# Antibody substitutions against a carrier domain

A serine at the start of a helix, just after a tryptophan and an aspartate, is the landmark of this site on the target, Carrier domain-containing protein. To one side lies an acidic stretch, and to the other are helices bearing methionines and isoleucines.

Target sequence: MERNEVLEQLQGIFRSVLNEPELQLNFDMSTNDIDNWDSITNMTIISEIESRYGIHFKMRDIIKSKNVGDMCDVIIRNS

Starting antibody Fv: VH: QVQLVQSGAEVKKPGASVKVSCKAFGYDFTTQTLHWVRQAPGQGLEWVGWIKPKNGKTNYAQKFQGRVTMTRDTSISTAYMELSRLRSDDTAVYYCARGFLFLFSGLIWGQGTMVTVSS VL: DIQMTQSPSSVSASVGDRVTIACRASESILYFPNWYQQRPGKAPQLLIYAEDILHSGVPSRFSGSGSGTDFTLTINSLQPEDFATYYCQQISSSAVTFGGGTKLEIK

Here is the predicted structure of the unmutated complex.
Amino acid sequence: MERNEVLEQLQGIFRSVLNEPELQLNFDMSTNDIDNWDSITNMTIISEIESRYGIHFKMRDIIKSKNVGDMCDVIIRNS
Amino acid sequence: QVQLVQSGAEVKKPGASVKVSCKAFGYDFTTQTLHWVRQAPGQGLEWVGWIKPKNGKTNYAQKFQGRVTMTRDTSISTAYMELSRLRSDDTAVYYCARGFLFLFSGLIWGQGTMVTVSS
Amino acid sequence: DIQMTQSPSSVSASVGDRVTIACRASESILYFPNWYQQRPGKAPQLLIYAEDILHSGVPSRFSGSGSGTDFTLTINSLQPEDFATYYCQQISSSAVTFGGGTKLEIK
Repeated sequence: MERNEVLEQLQGIFRSVLNEPELQLNFDMSTNDIDNWDSITNMTIISEIESRYGIHFKMRDIIKSKNVGDMCDVIIRNS
Repeated sequence: QVQLVQSGAEVKKPGASVKVSCKAFGYDFTTQTLHWVRQAPGQGLEWVGWIKPKNGKTNYAQKFQGRVTMTRDTSISTAYMELSRLRSDDTAVYYCARGFLFLFSGLIWGQGTMVTVSS
Repeated sequence: DIQMTQSPSSVSASVGDRVTIACRASESILYFPNWYQQRPGKAPQLLIYAEDILHSGVPSRFSGSGSGTDFTLTINSLQPEDFATYYCQQISSSAVTFGGGTKLEIK
């Protein structure tokens, strides 16, 4: 699965969970770039990703993720 | 090495304000949320709030809403916490602490700043 | 906000003992709580995060466990440097809360 394909799918999830229909997601974005992206919404986002890809995020993968790009790489590695 | 260096001890009278600084070293200051936590003598840890250095957004514990202001100067990698209308039960050590992405990696703490409020 | 209740508030133990410190959340939490050690006169130091990951330099005699509302810190074979106060911290809400602390004293 290509990194850009995963990014586009994550954009859909982020837009829905964060109620931000115009959000343009990129690999470098973090919680400091998206105000509605906090601890609570992050767990909803993680849950939606796990459901869509049939994967389970380990706590260490979440901890080491600094941005959206890292999240994409975790998805690819575990798919 | 990540390090947070805080300003020195303060002695204030009731009704005054105090402003504590916290200078960050060893990481990109704008990438991590900064927390303030206090500890009264012999007591536990009490969260005061956080600031996102990149955009200045804050979240304050309800107890401090209206009395605390958190700011930062990204050009010198420094955060500030100002507490107004001080009273004797504000006497505490005030810590700044860096969190990494929603606190998942836990807090890395500054050395603390003793603030004493006495008449 | 999610309250964290630590027990016991203090415990006396001897070098070599096994000690368990409990932390209970007021509701089920999604993120495993962090644990901190604070020696007298010092800032708190991160001990355990992300379920059971030991922070760099923390000895393997420390471990964390639990789920839902009930979490524990266990110290196997206490050492003299372990006599300190321990705090849990929940990270599952927008407001951060700490447990009240458990003071571990030499018997």

All structures and binding effects here are computed estimates that only experiments could confirm. Antibody residues are marked VH or VL and numbered sequentially along each chain; unmarked residues are the target's. Each step is compared with the incumbent, the best design so far.

## VL Tyr31Ala

What happens when this CDR-L1 tyrosine shrinks to alanine?

Prediction: The variant ranks lower. The tyrosine hydrogen-bonds to the backbone of target Ser39 and rests against Ser39, Met43 and Met59. Alanine lacks both ring and hydroxyl, a likely cause, though the variant cannot be placed reliably.

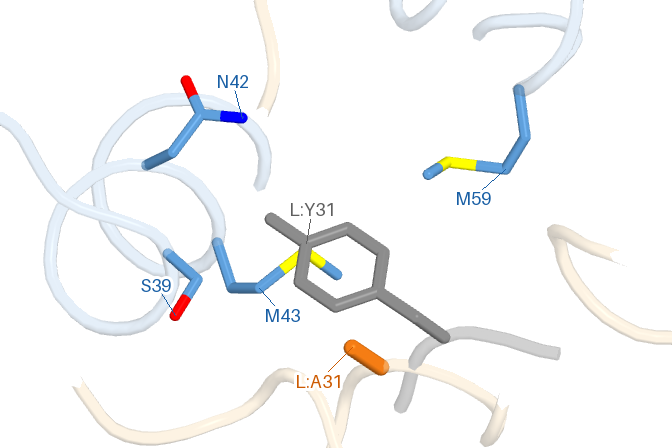
VL Tyr31Ala near target Ser39, Met43 and Met59, with the old side chain gray, the new one orange and target residues blue. In every panel, a dashed line is a polar contact in that particular model; a bond that most other predictions lack is treated as absent in the text.

## VH Lys54Ser

How does serine compare with this CDR-H2 lysine?

Prediction: Predicted affinity is lower. The lysine forms a salt bridge with target Asp33. The new arrangement is uncertain, but a neutral serine cannot supply that charge pairing.

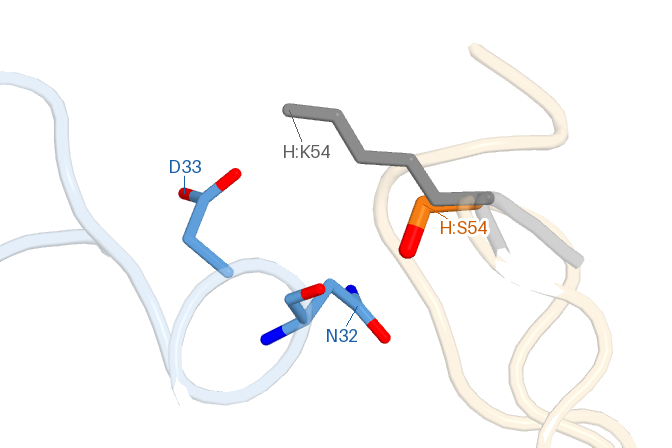
VH Lys54Ser, overlaid on the incumbent's pose, near target Asn32 and Asp33.

## VH Lys52Arg

What follows from exchanging one positive side chain for another?

Prediction: The exchange is expected to reduce affinity. Lysine donates a hydrogen bond to the backbone of target Thr31. Arginine's broader tip may fit poorly there, although no dependable structure shows this.

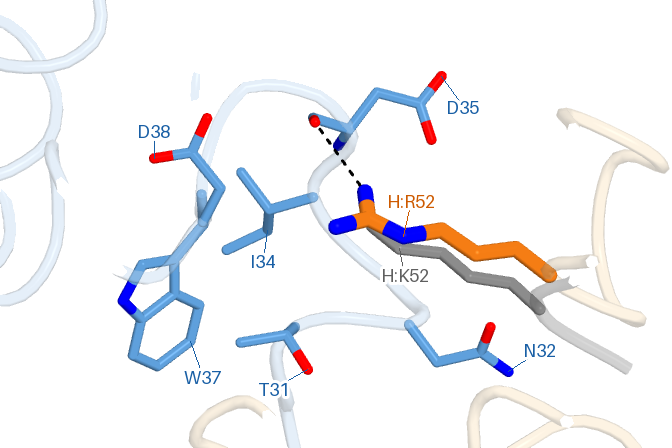
VH Lys52Arg near target Thr31, Ile34, Asp35 and Trp37.

## VL Tyr31Ile

How does isoleucine fare in the tyrosine's place?

Prediction: It ranks lower, and its position is unresolved. Isoleucine is hydrophobic but cannot reproduce the side-chain hydrogen bond to target Ser39 or the flat ring beside the methionines. Hydrophobicity alone seems insufficient.

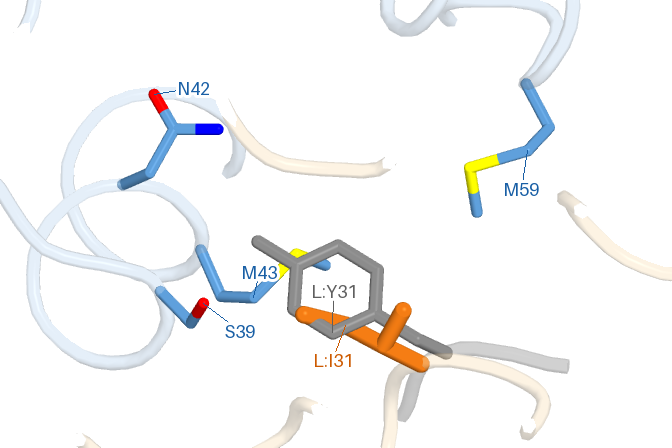
VL Tyr31Ile near target Ser39, Met43 and Met59.

## VH Lys52Arg + VL Tyr31Lys + VL Glu51Ala

What do these substitutions across both chains do together?

Prediction: By the model, the variant is less likely to bind. The original residues respectively bond to target Thr31, engage Ser39 and its neighbouring methionines, and touch Met59. The new contacts are unknown. VH Lys52Arg ranks lower alone and may contribute, but the other effects cannot be separated.

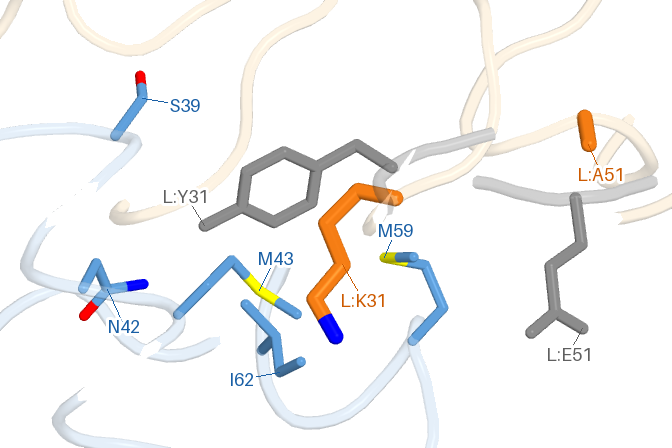
VL Tyr31Lys + VL Glu51Ala, overlaid on the incumbent's pose, near target Ser39, Met43 and Met59.

## VL Tyr31Ser

What if the side chain has a hydroxyl but no ring?

Prediction: Modelled affinity is lower, with no trustworthy placement. Serine is probably too short to reach the backbone of target Ser39 or cover Met43 and Met59 as tyrosine does.

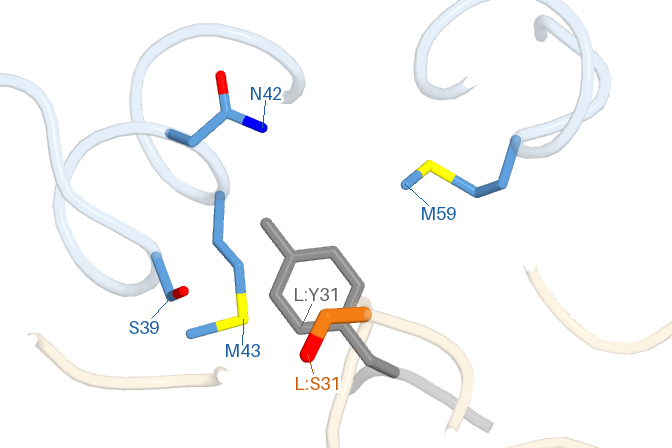
VL Tyr31Ser near target Ser39, Met43 and Met59.

## VL Ala50Tyr

What does an aromatic ring do at this CDR-L2 position?

Prediction: It is expected to reduce affinity. Alanine already lies against target Met59 and Ile63, so tyrosine may crowd them, though the variant's geometry remains in doubt.

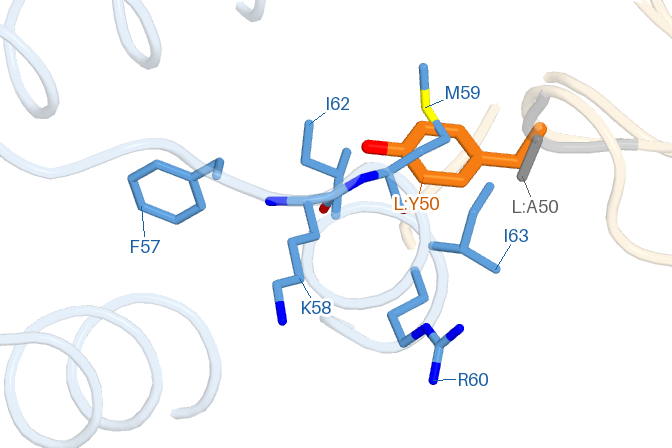
VL Ala50Tyr, overlaid on the incumbent's pose, near target Met59, Arg60 and Ile63.

## VH Phe100Leu

How does leucine compare with this CDR-H3 phenylalanine?

Prediction: The two rank about equally, so the incumbent stays. Phenylalanine leans on target Lys66, whereas leucine makes no lasting contact, suggesting that this interaction contributes little.

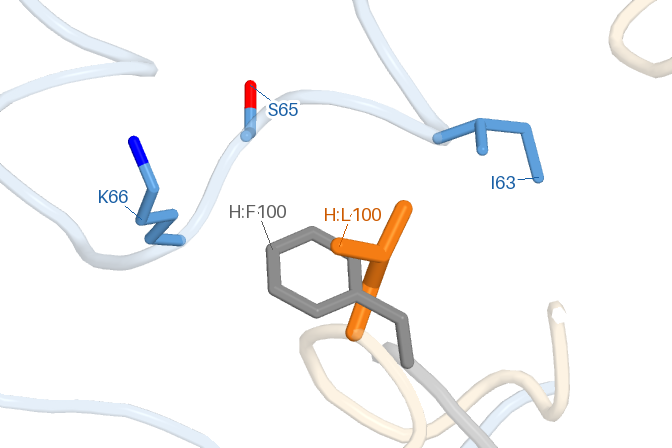
VH Phe100Leu near target Ile63, Ser65 and Lys66.

## VH Asn55Arg

What comes of another positive charge in CDR-H2?

Prediction: Predicted affinity is higher, and the variant becomes the incumbent. Asparagine hydrogen-bonds to target Asp35; arginine forms a salt bridge with it and lies along both Asp33 and Asp35. Complementing this acidic patch plausibly explains the gain. VH Lys52 also gains packing against target Thr31 and Asn32 and a bond to the Ile34 backbone, while VH Thr31 loses its backbone bond to Asn32.

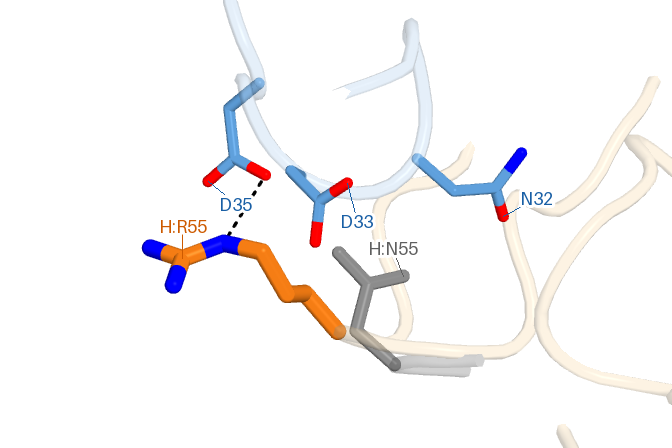
VH Asn55Arg near target Asn32, Asp33 and Asp35.

## VH Thr31Gln + VH Lys57Tyr + VH Leu103His

What happens when every VH CDR changes at once?

Prediction: The combination ranks lower. Glutamine makes a backbone hydrogen bond with target Asn32, tyrosine keeps lysine's contact with Asp35 without the charge, and histidine meets Ile63 instead of leucine's partners, target Thr31 and Trp37. The salt bridge from VL Asp52 to Arg60 disappears, as does packing of VH Lys54 on Asn32 and VH Arg55 on Asp33. These losses may outweigh the new bond, but no single substitution can be blamed.

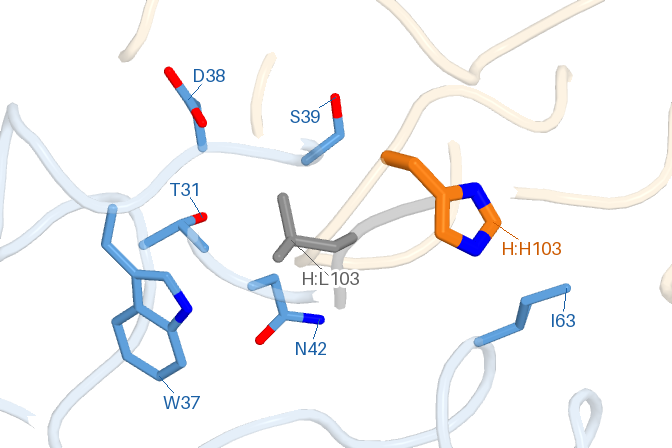
VH Leu103His near target Thr31, Trp37 and Ile63.

## VH Phe102Tyr

What does adding a hydroxyl to this ring do?

Prediction: Computed affinity is about unchanged, and the incumbent stays. Phenylalanine contacts target Ser30, Thr31, Trp37 and Lys66, while tyrosine settles against Asn42 and Ile62, perhaps an even trade.

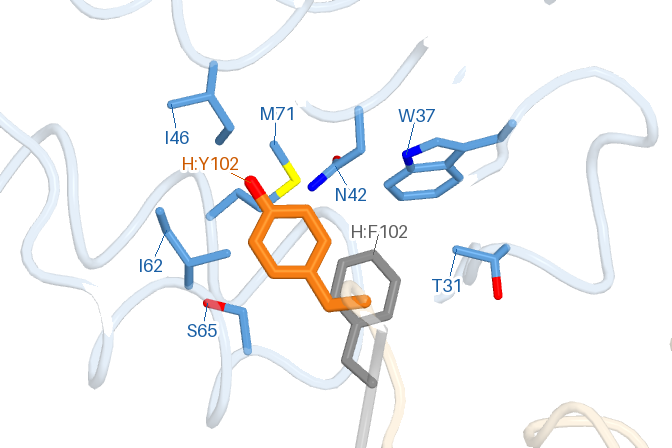
VH Phe102Tyr near target Thr31, Trp37, Asn42 and Ile62.

## VL Tyr49His

How does histidine fare at this framework position?

Prediction: It ranks roughly level and is not kept. Tyrosine sits against target Ile63, which histidine only grazes. VH Leu103 loses contact with Trp37, but VH Lys54 gains a backbone bond to Asn32, VH Leu101 reaches Lys66 and VL Ala50 meets Met59. The shifts may cancel.

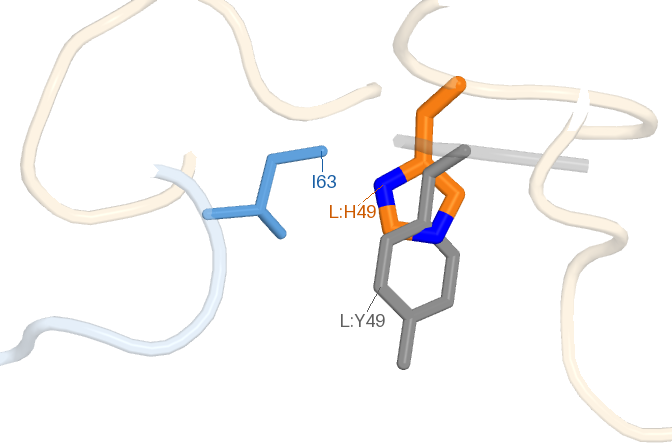
VL Tyr49His beside target Ile63.

## VH Leu101Phe + VH Phe102Asp + VL Tyr49Met

What results from changing CDR-H3 and the framework together?

Prediction: The set is expected to enhance affinity and is carried forward. The new phenylalanine keeps leucine's contact with target Lys64 and adds Ile63, which methionine touches more lightly than tyrosine does. Aspartate replaces the old ring's packing with a hydrogen bond to target Thr31, and VH Lys54 gains a backbone bond to Asn32. A ring near isoleucine and a polar group near threonine make chemical sense, but the credit belongs to the set.

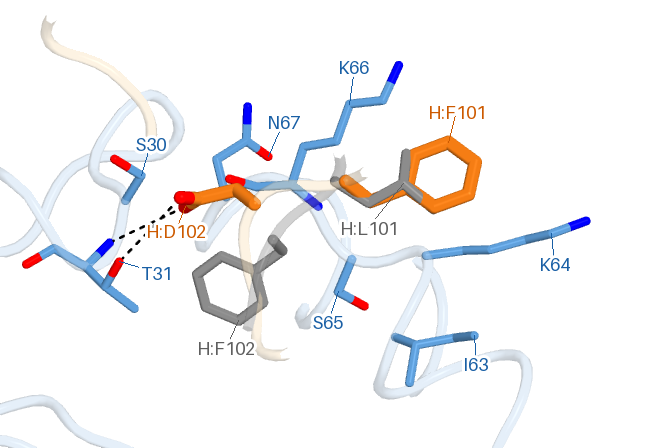
VH Leu101Phe + VH Phe102Asp near target Thr31, Ile63 and Lys64.

## VH Thr31Ile + VL Ala50Ser + VL Ile91Val

How do these modest changes in size and polarity add up?

Prediction: The model makes this variant less likely to bind. Isoleucine, like threonine, only brushes target Ser30 and Asn32, and valine preserves the backbone bond to Ser39. Serine merely skims Met59, Arg60 and Ile63, where alanine packs against Met59 and Ile63. VH Asp102 loses its bond to target Thr31, although VL Tyr31 gains one to the Met43 backbone. Looser packing and the lost bond may be responsible, but no substitution is isolated.

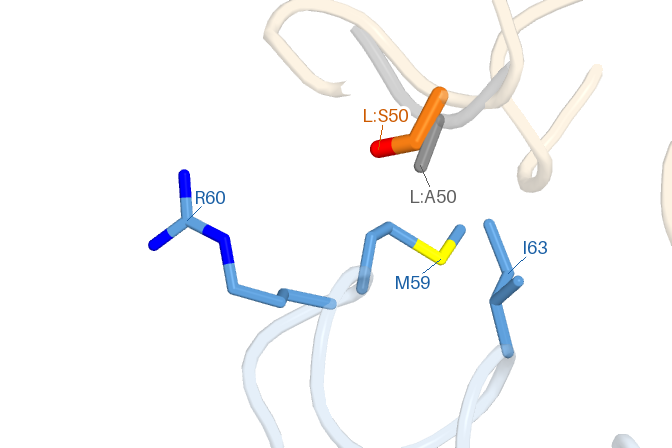
VL Ala50Ser near target Met59, Arg60 and Ile63.

## VH Arg55Pro

What does proline do in this CDR-H2 position?

Prediction: Predicted affinity is far lower. Arginine contacts target Asp33 and pairs with Asp35. Proline removes the charge and may also distort the loop, though no reliable structure is available to check.

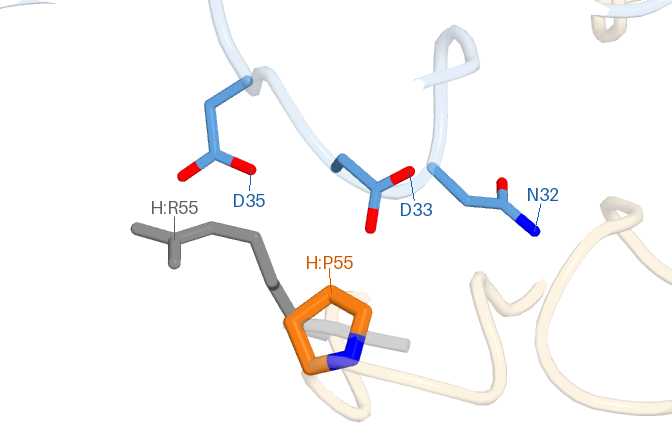
VH Arg55Pro near target Asp33 and Asp35.

## VL Leu30Phe

How does phenylalanine compare with this CDR-L1 leucine?

Prediction: It ranks higher and joins the incumbent. Leucine touches only target Met43, while phenylalanine also reaches Ile46 and Ile62. The larger ring probably buries more of this hydrophobic patch.

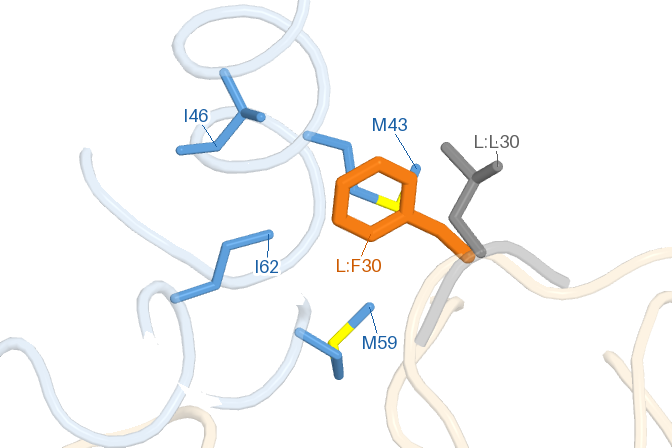
VL Leu30Phe near target Met43, Ile46 and Ile62.

## VH Gln32Asn

What follows from shortening this CDR-H1 amide?

Prediction: Expected affinity is much the same, so glutamine stays. Either side chain makes only glancing contact with target Asn32, which fits a peripheral role.

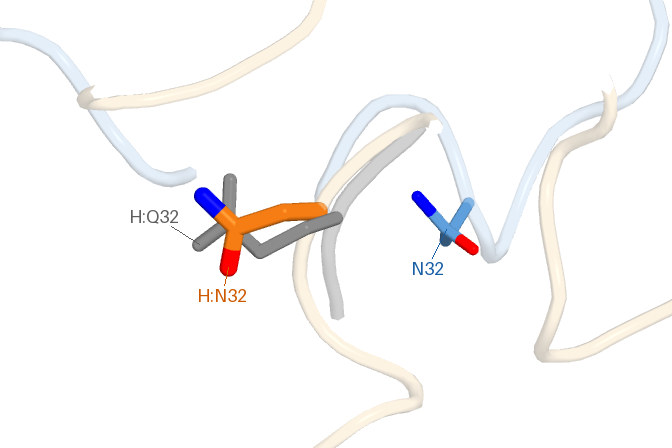
VH Gln32Asn beside target Asn32.

## The resulting design

The overall best carries VH Asn55Arg + VH Leu101Phe + VH Phe102Asp + VL Leu30Phe + VL Tyr49Met. It ranks far higher than the start, and its interface is predicted with confidence.

Final sequence: VH: QVQLVQSGAEVKKPGASVKVSCKAFGYDFTTQTLHWVRQAPGQGLEWVGWIKPKRGKTNYAQKFQGRVTMTRDTSISTAYMELSRLRSDDTAVYYCARGFFDLFSGLIWGQGTMVTVSS VL: DIQMTQSPSSVSASVGDRVTIACRASESIFYFPNWYQQRPGKAPQLLIMAEDILHSGVPSRFSGSGSGTDFTLTINSLQPEDFATYYCQQISSSAVTFGGGTKLEIK

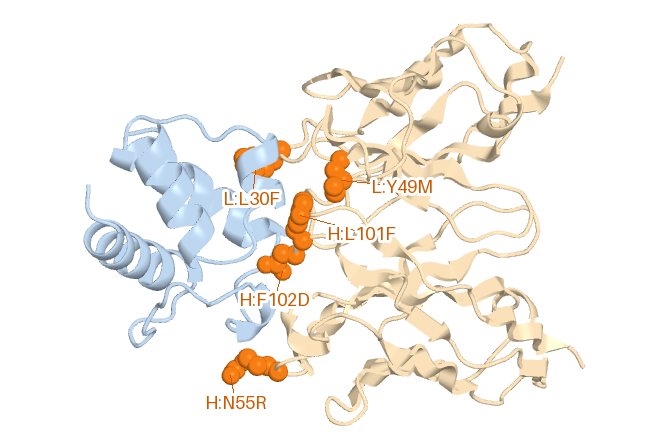
The whole final complex, with the target pale blue, the binder pale orange and side chains that differ from the start as orange spheres.

## What does this target want from a binder?

At the acidic stretch, the predictions favor positive side chains: VH Lys54 pairs with Asp33 and VH Arg55 with Asp35. Shape appears to matter too, since lysine is preferred over arginine at VH 52, where it bonds to the backbone of target Thr31, Ile34, Asp35 and Trp37.

On the helices, they favor aromatic rings. VL Tyr31 bonds to Ser39 and Asn42 while covering Met43 and Met59, and VL Phe30 spans Met43, Ile46 and Ile62. In CDR-H3, VH Phe101 against Ile63 and VH Asp102 bonded to target Thr31 are supported only as a set with VL Met49. VH Phe104 near Ser39 and the salt bridge from VL Asp52 to Arg60 also belong to the modelled interface, but neither residue is varied.

The predictions argue against removing the charges at VH 54 and 55, especially with proline at 55, replacing VL Tyr31 with a small or aliphatic residue, and putting a bulky ring at VL 50, where alanine fits against Met59 and Ile63.